The binder covers a patch of strands and loops on an MmcQ/YjbR family DNA-binding protein from Planctomycetota. This surface mixes aliphatic side chains and a loop phenylalanine with histidines and charged residues. All structures and binding effects described here are computed rather than measured.

Target sequence: MVRRLALAFPEAVESSHFDVADFRVRKKIFATIHPTGKSGALLRLGADQTSTLADSDPDTFKSAGGGVALIVQFARVGKAHYAHLIEQAWRAIAPKKALAARDARRGKT

Starting minibinder, 74 residues: SDEEEKRALIKAIQKVMRKIAKLAEEKGDDDAKIILADVAFIVAAIAKSKDPDDNKRLRKILKRLKKLLEDLKQ

The two are predicted to dock like this:
């Protein structure tokens, strides 16, 4: 599920660091899958949103990297909620061309 | 013993991670910060584990962290 959602975004590619699967746009990471496959990070959602999620549902969400990363427990997060969050993470680093391509497909194709 | 080696490996890893964290902050390298967060999570899980392969995993992590540190110095 996570891998399929991440790779559907324009210019998204899979890479890794320390055997942790990650997903990048132009070398910047927006999402990871931890080696257990049970959790992963979403990056650059903003410190306020990250802390709010972690405070409100600490069994599902934890803040990491000084608020740069939201750690998500995949078995606990709702599929639609996760899909919304991972798109936000991608949008935070996606170039304008990729954003336009995504928005055009949602509107027309 | 394996437990003595495990504690020593975790201590060495934490030392290298502190050096990487300082350099990542100085350079504004957000990706390095996230990589460290993931490594911290993995190491914490290994610290609570009793897997016979734990020390092999920690040695691999330490080696890769030392390479990351060298790469950031450039």
């Amino acid at each position: 599920m996570v891998r399929r959602l991440a790779l559907a975004f324009p210019e998204a590619v899979e890479s890794s660091h320390f055997d942790v699967a990650d997903f990048r746009v132009r070398k910047k990471i927006f999402a990871t899958i931890h080696p257990t496959g049970k959790s992963g990070a979403l990056l650059r959602l903003g410190a306020d949103q990250t802390s709010t999620l972690a405070d409100s549902d600490p069994d599902t969400f934890k803040s990491a990297g000084g608020g740069v990363a939201l750690i998500v427990q995949f078995a606990r997060v709702g599929k639609a909620h996760y899909a919304h969050l991972i798109e936000q993470a991608w949008r935070a680093i996606a170039p304008k061309k990729a954003l336009a391509a995504r928005d055009a497909r949602r509107g027309k194709t | 013993s394996d437990e003595e080696e495990k504690r020593a490996l975790i201590k060495a890893i934490q030392k290298v991670m502190r050096k990487i964290a300082k350099l990542a902050e100085e350079k504004g390298d957000d990706d390095a910060k996230i990589i460290l967060a993931d490594v911290a999570f993995i190491v914490a899980a290994i610290a609570k584990s009793k897997d016979p392969d734990d020390n092999k995993r920690l040695r691999k992590i330490l080696k890769r962290l030392k390479k990351l540190l060298e790469d950031l110095k450039q």

Binder helix 2 lies against target strand residues, including His17, Ile29 and Leu43. Helix 3 meets the loop bearing the target's Phe18 and Asp19. Mutations always refer to the binder.

## Variant 1

In helix 2, p.Asp30Glu lengthens a residue grazing target Arg44, and p.Ile34Glu replaces one resting on target Leu43, Val68 and Ala69. The pair weakens predicted binding, and no reliable pose emerges. A charge facing that nonpolar patch is a plausible cause.

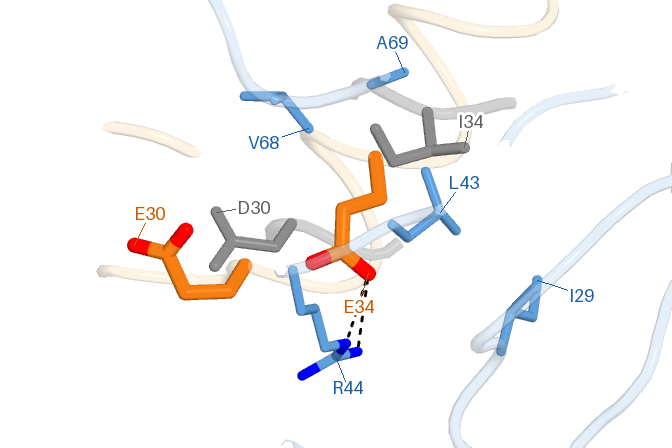
Mutations p.Ile34Glu and p.Asp30Glu, with old side chains gray, new ones orange, and target residues, including Leu43, Arg44 and Val68, blue. Dashes in these pictures mark polar contacts in a single prediction; a bond that most other predictions lack is treated as absent in the text.

## Variant 2

Mutation p.Ile34Asp faces the same patch, while p.Asp38Gln replaces a residue hydrogen-bonded to target His17 and His34. Following these changes, modelled binding is reduced, with no dependable pose. Burying a carboxylate may be costly, and the longer glutamine may miss the histidines.

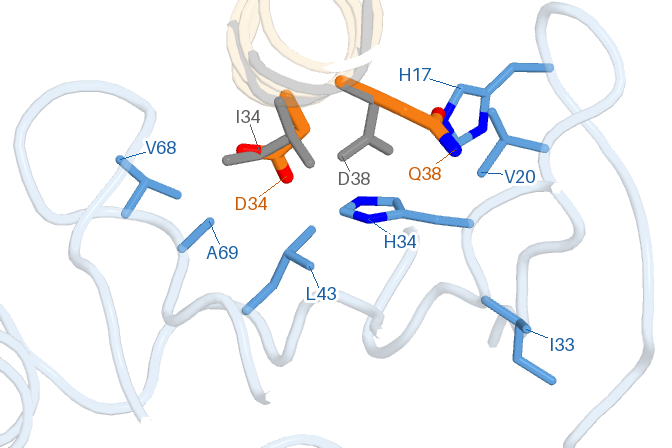
Mutations p.Asp38Gln and p.Ile34Asp, overlaid on the earlier pose near target His17, His34 and Leu43.

## Variant 3

Here p.Ile35Phe enlarges a contact with target His17 and Phe18, and p.Asp38Pro removes the histidine-binding carboxylate. Predicted affinity slips, and the binder's placement is uncertain. Proline, lacking a backbone amide hydrogen, may distort helix 2, although crowding by phenylalanine could also contribute.

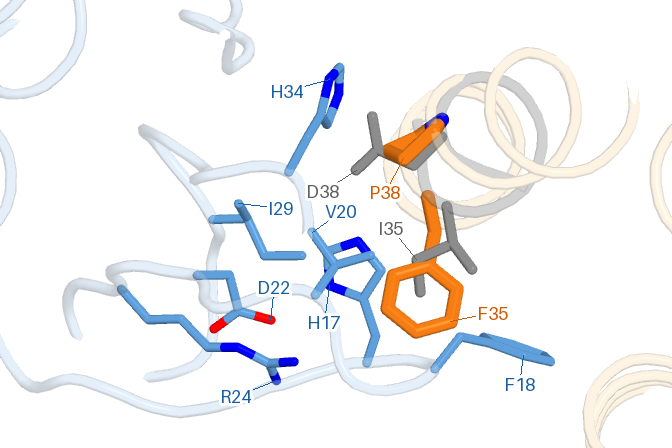
Mutations p.Ile35Phe and p.Asp38Pro, overlaid on the earlier pose near target His17, Phe18 and His34.

## Variant 4

Mutations p.Asp31Val and p.Lys60Glu replace the salt-bridge partners of target Arg44 and Asp19, respectively, while p.Ile35Leu and p.Leu68Val reshape contacts with target Phe18. Computed binding is impaired, without a trustworthy pose. Losing both charge pairs could explain this, but their effects are not isolated.

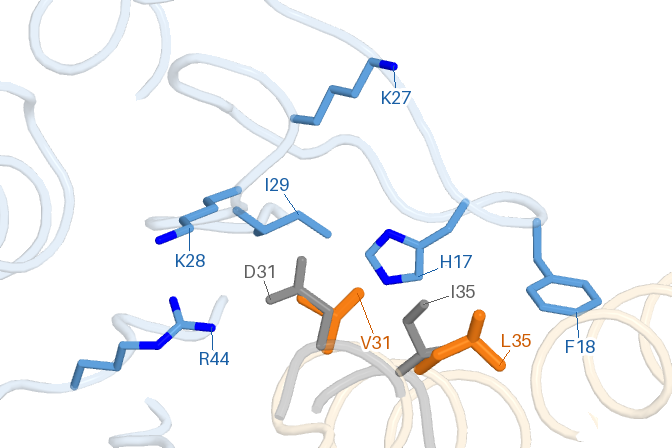
Mutations p.Asp31Val and p.Ile35Leu near target Phe18, Ile29 and Arg44.

## Variant 5

Mutation p.Ile34Thr shrinks the residue on target Leu43, and p.Ile61Glu charges a helix 3 position that brushes target Phe18. Together they are predicted to destabilize the complex. No clear pose results, perhaps because both bring polar groups to nonpolar surfaces.

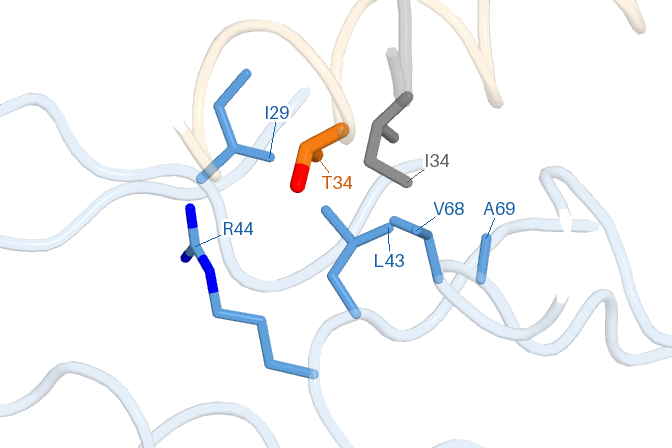
Mutation p.Ile34Thr near target Leu43, Val68 and Ala69.

## Variant 6

Mutations p.Val39Phe, p.Arg64Tyr, p.Leu65Val and p.Leu68Trp all replace residues surrounding target Phe18; the arginine also pairs with target Asp19. The set weakens modelled binding and leaves the pose unresolved. Three new aromatic side chains may overfill the space for the target's ring.

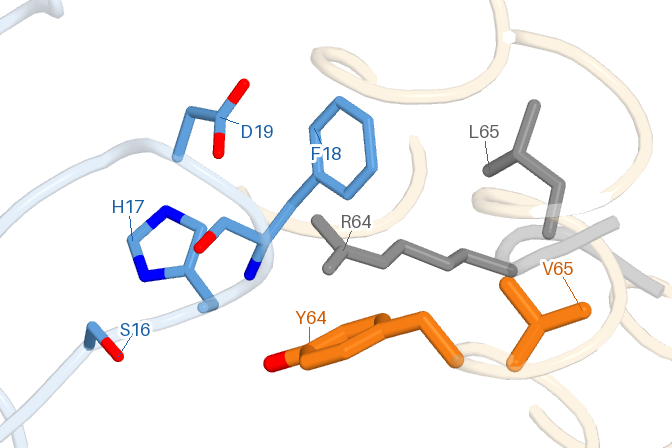
Mutations p.Arg64Tyr and p.Leu65Val near target Phe18 and Asp19.

## Variant 7

Mutations p.Val39Ala and p.Leu65Pro alter contacts with target Phe18, p.Ile42Leu alters one with target Pro35, and p.Lys33Arg changes a residue with no lasting partner. Following these mutations, predicted binding is reduced, with no convincing pose. Proline may disrupt helix 3. The starting sequence remains the best design so far.

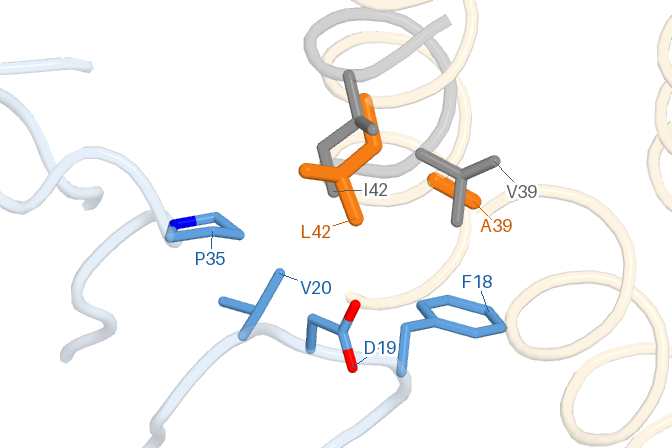
Mutations p.Ile42Leu and p.Val39Ala near target Phe18 and Pro35.

## Variant 8

Mutation p.Ile20Thr lies off the interface in helix 1, and p.Ile61Val shortens the residue brushing target Phe18. Predicted affinity climbs sharply. Binder Val61 now packs against the ring, while binder Thr20 stays out of contact. The smaller valine may let the ring seat better, though neither mutation is tested alone. Both are carried forward.

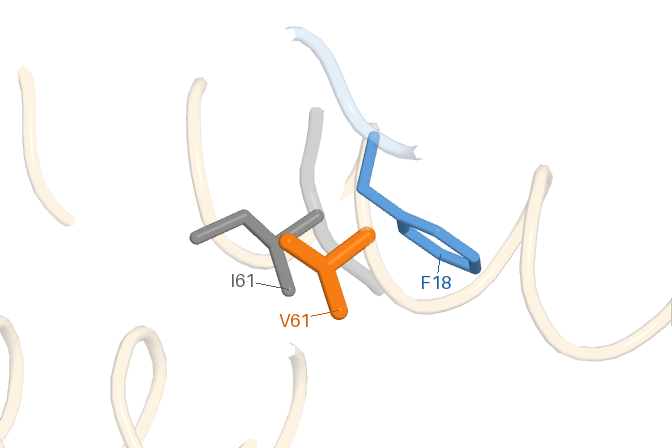
Mutation p.Ile61Val beside target Phe18.

## Variant 9

Mutations p.Leu23Ala, p.Ala45Ser, p.Leu58Ala and p.Leu72Val span all three helices, at positions without persistent target contact. Computed binding is improved, and all four are kept. The new residues also lie off the interface, so contacts do not explain the gain.

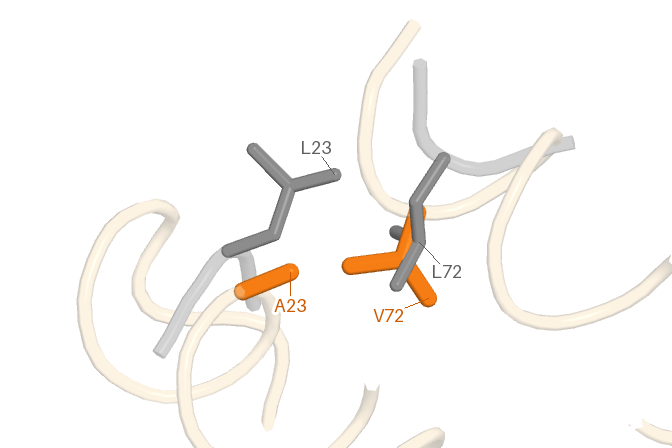
Mutations p.Leu23Ala and p.Leu72Val, with no target residue close enough to draw.

## Variant 10

Mutation p.Asp30Leu replaces a residue now resting on target Val68, and p.Leu65Thr replaces one against target Phe18. They strongly destabilize the modelled complex relative to the best design so far. Binder Leu30 touches target Arg44 and Val68, but Thr65 only skims the phenylalanine. A hydroxyl beside the ring, or the loss of negative charge near the arginine, may be responsible.

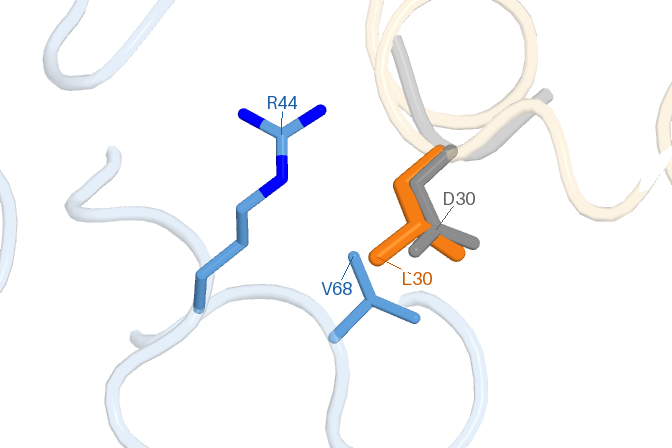
Mutation p.Asp30Leu near target Arg44 and Val68.

## Variant 11

Mutation p.Asp31Glu lengthens a residue bonded to target Arg44 and the Ile29 backbone. Alongside it, p.Ile35Leu and p.Asp38Gln alter contacts with target His17, and p.Leu68Gln changes a marginal neighbor of target Phe18. The set greatly weakens predicted binding, leaving no reliable pose. The hydrogen bonds may depend on aspartate's short reach.

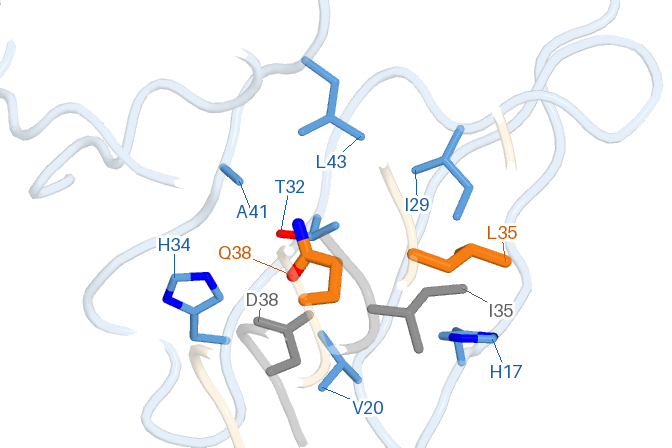
Mutations p.Asp38Gln and p.Ile35Leu near target His17, Val20 and Ile29.

## Variant 12

Mutations p.Asp30Ser and p.Ile34Tyr both replace residues touching target Val68. Following them, computed binding is much reduced. Binder Tyr34 keeps target Leu43 and Ala69, and Ser30 grazes target Arg44, but neither holds Val68. Binder Asp38 also loses target Val20, suggesting that the bulky tyrosine displaces helix 2.

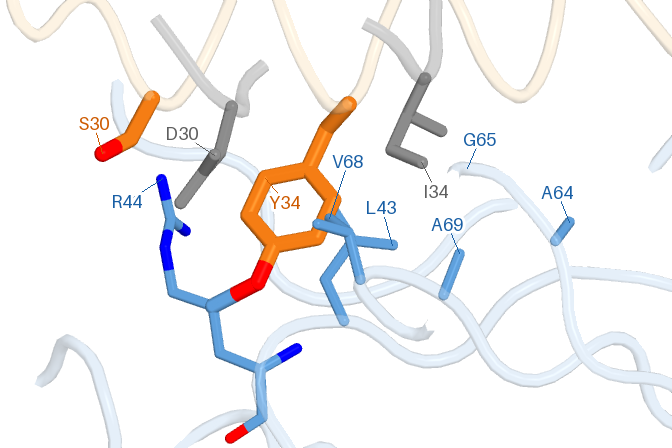
Mutations p.Ile34Tyr and p.Asp30Ser near target Leu43, Arg44 and Val68.

## Variant 13

Mutation p.Gln14Lys sits off the interface in helix 1, while p.Arg64Gln replaces a partner of target Phe18 and Asp19. Predicted affinity falls steeply. Binder Gln64 still touches the ring but cannot form the salt bridge. That loss is the likeliest cause, although the added lysine could contribute.

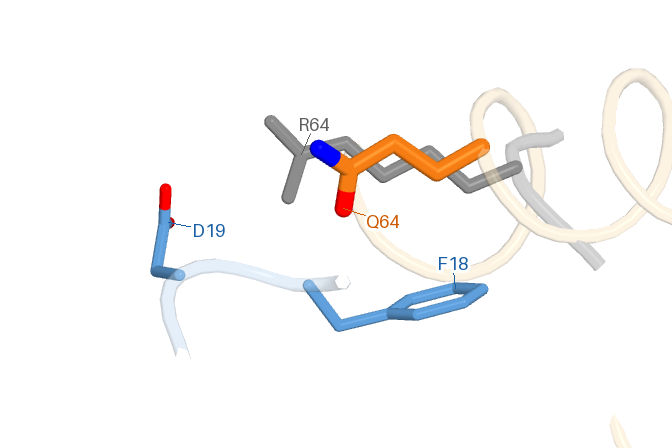
Mutation p.Arg64Gln near target Phe18 and Asp19.

## Variant 14

Mutation p.Phe41Ala trims a helix 2 residue that initially touched target His34 but now has no lasting contact, and p.Leu65Ala trims one against target Phe18. Modelled binding is improved, and both are carried forward. Binder Ala41 remains off the interface, while Ala65 still meets the ring. Alanine may leave more room there while favoring the helix, but either mutation could supply the gain.

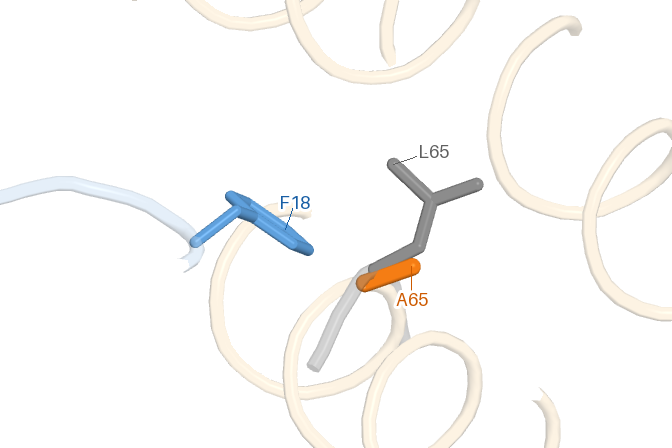
Mutation p.Leu65Ala beside target Phe18.

## Variant 15

Mutation p.Asp30Glu changes a contact with target Val68, while p.Val39Ala, p.Ala65Asp and p.Leu68Met change residues around target Phe18. They are predicted to destabilize the complex severely, and the pose is indeterminate. A carboxylate in the ring's nonpolar surroundings is one likely liability.

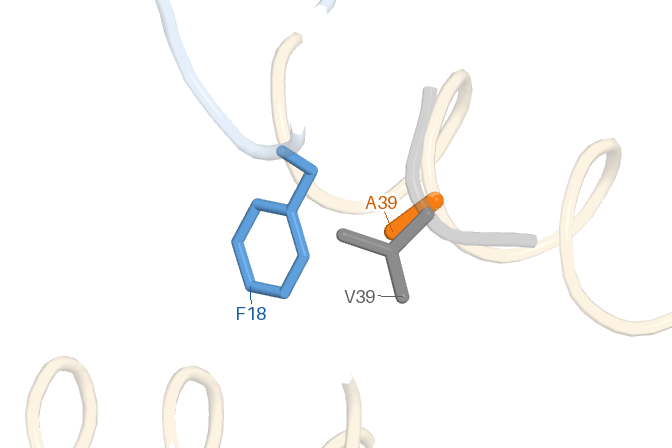
Mutation p.Val39Ala, overlaid on the earlier pose beside target Phe18.

## Variant 16

Mutation p.Lys33Asn replaces a residue skimming target Gly65 and Val68, and p.Ile34Met replaces the one on target Leu43, Val68 and Ala69. The pair greatly weakens computed binding. Binder Asn33 has no steady partner, and Met34 keeps target Leu43 but trades Val68 and Ala69 for His17, Ile29 and Thr32. Flexible methionine may fit the original patch less well than branched isoleucine.

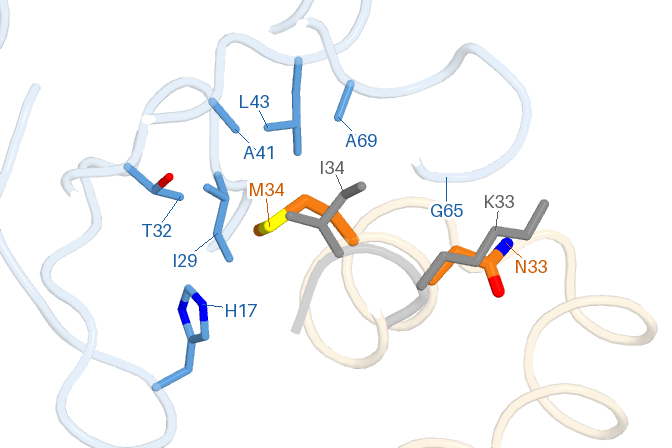
Mutations p.Ile34Met and p.Lys33Asn near target His17, Ile29, Thr32 and Leu43.

## Variant 17

Mutation p.Lys33Val changes the same peripheral lysine, and p.Ile35Tyr replaces a residue nestled among target His17, Phe18 and Ile29. Following these mutations, predicted binding is sharply reduced, with no dependable pose. Tyrosine may be too large here, and valine is less favorable in a helix than lysine.

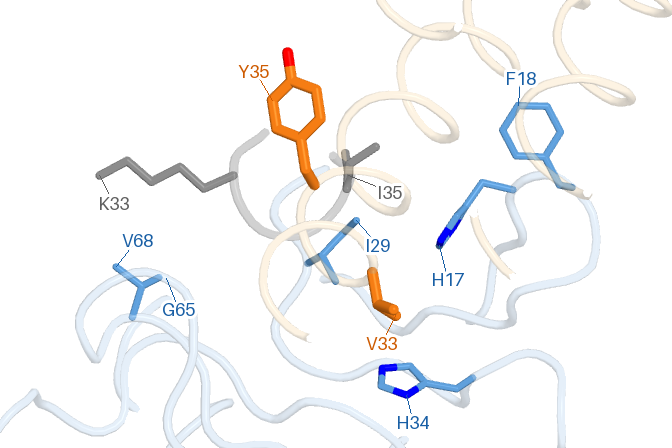
Mutations p.Ile35Tyr and p.Lys33Val near target His17, Phe18, Ile29 and Val68.

## The final design

The best design overall is variant 14, with far better predicted binding than the start. It carries p.Ile20Thr, p.Leu23Ala, p.Phe41Ala, p.Ala45Ser, p.Leu58Ala, p.Ile61Val, p.Leu65Ala and p.Leu72Val.

Final sequence: SDEEEKRALIKAIQKVMRKTAKAAEEKGDDDAKIILADVAAIVASIAKSKDPDDNKRARKVLKRAKKLLEDVKQ

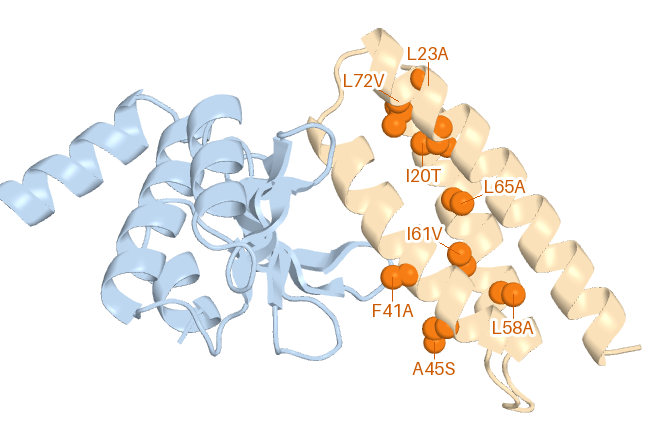
The final complex, with the target pale blue, the binder pale orange, and side chains that differ from the start as orange spheres.

## What the target wants

On binder helix 2, the predictions favor branched aliphatic residues flanked by short acids. Ile34 covers target Leu43, Val68 and Ala69, and Ile35 meets target His17, Phe18 and Ile29. Binder Asp30 rests on target Val68, Asp31 engages target Arg44 and the Ile29 backbone, and Asp38 hydrogen-bonds to target His17.

Around target Phe18, they favor a modestly sized nonpolar lining of binder Val39, Val61, Ala65 and Leu68, with positive Lys60 and Arg64 paired to target Asp19.

Because every variant combines mutations, individual preferences remain inferences. Taken together, the predictions disfavor polar groups on the nonpolar patches, aromatic replacements for either isoleucine, proline within the interface helices, and loss of the salt bridges.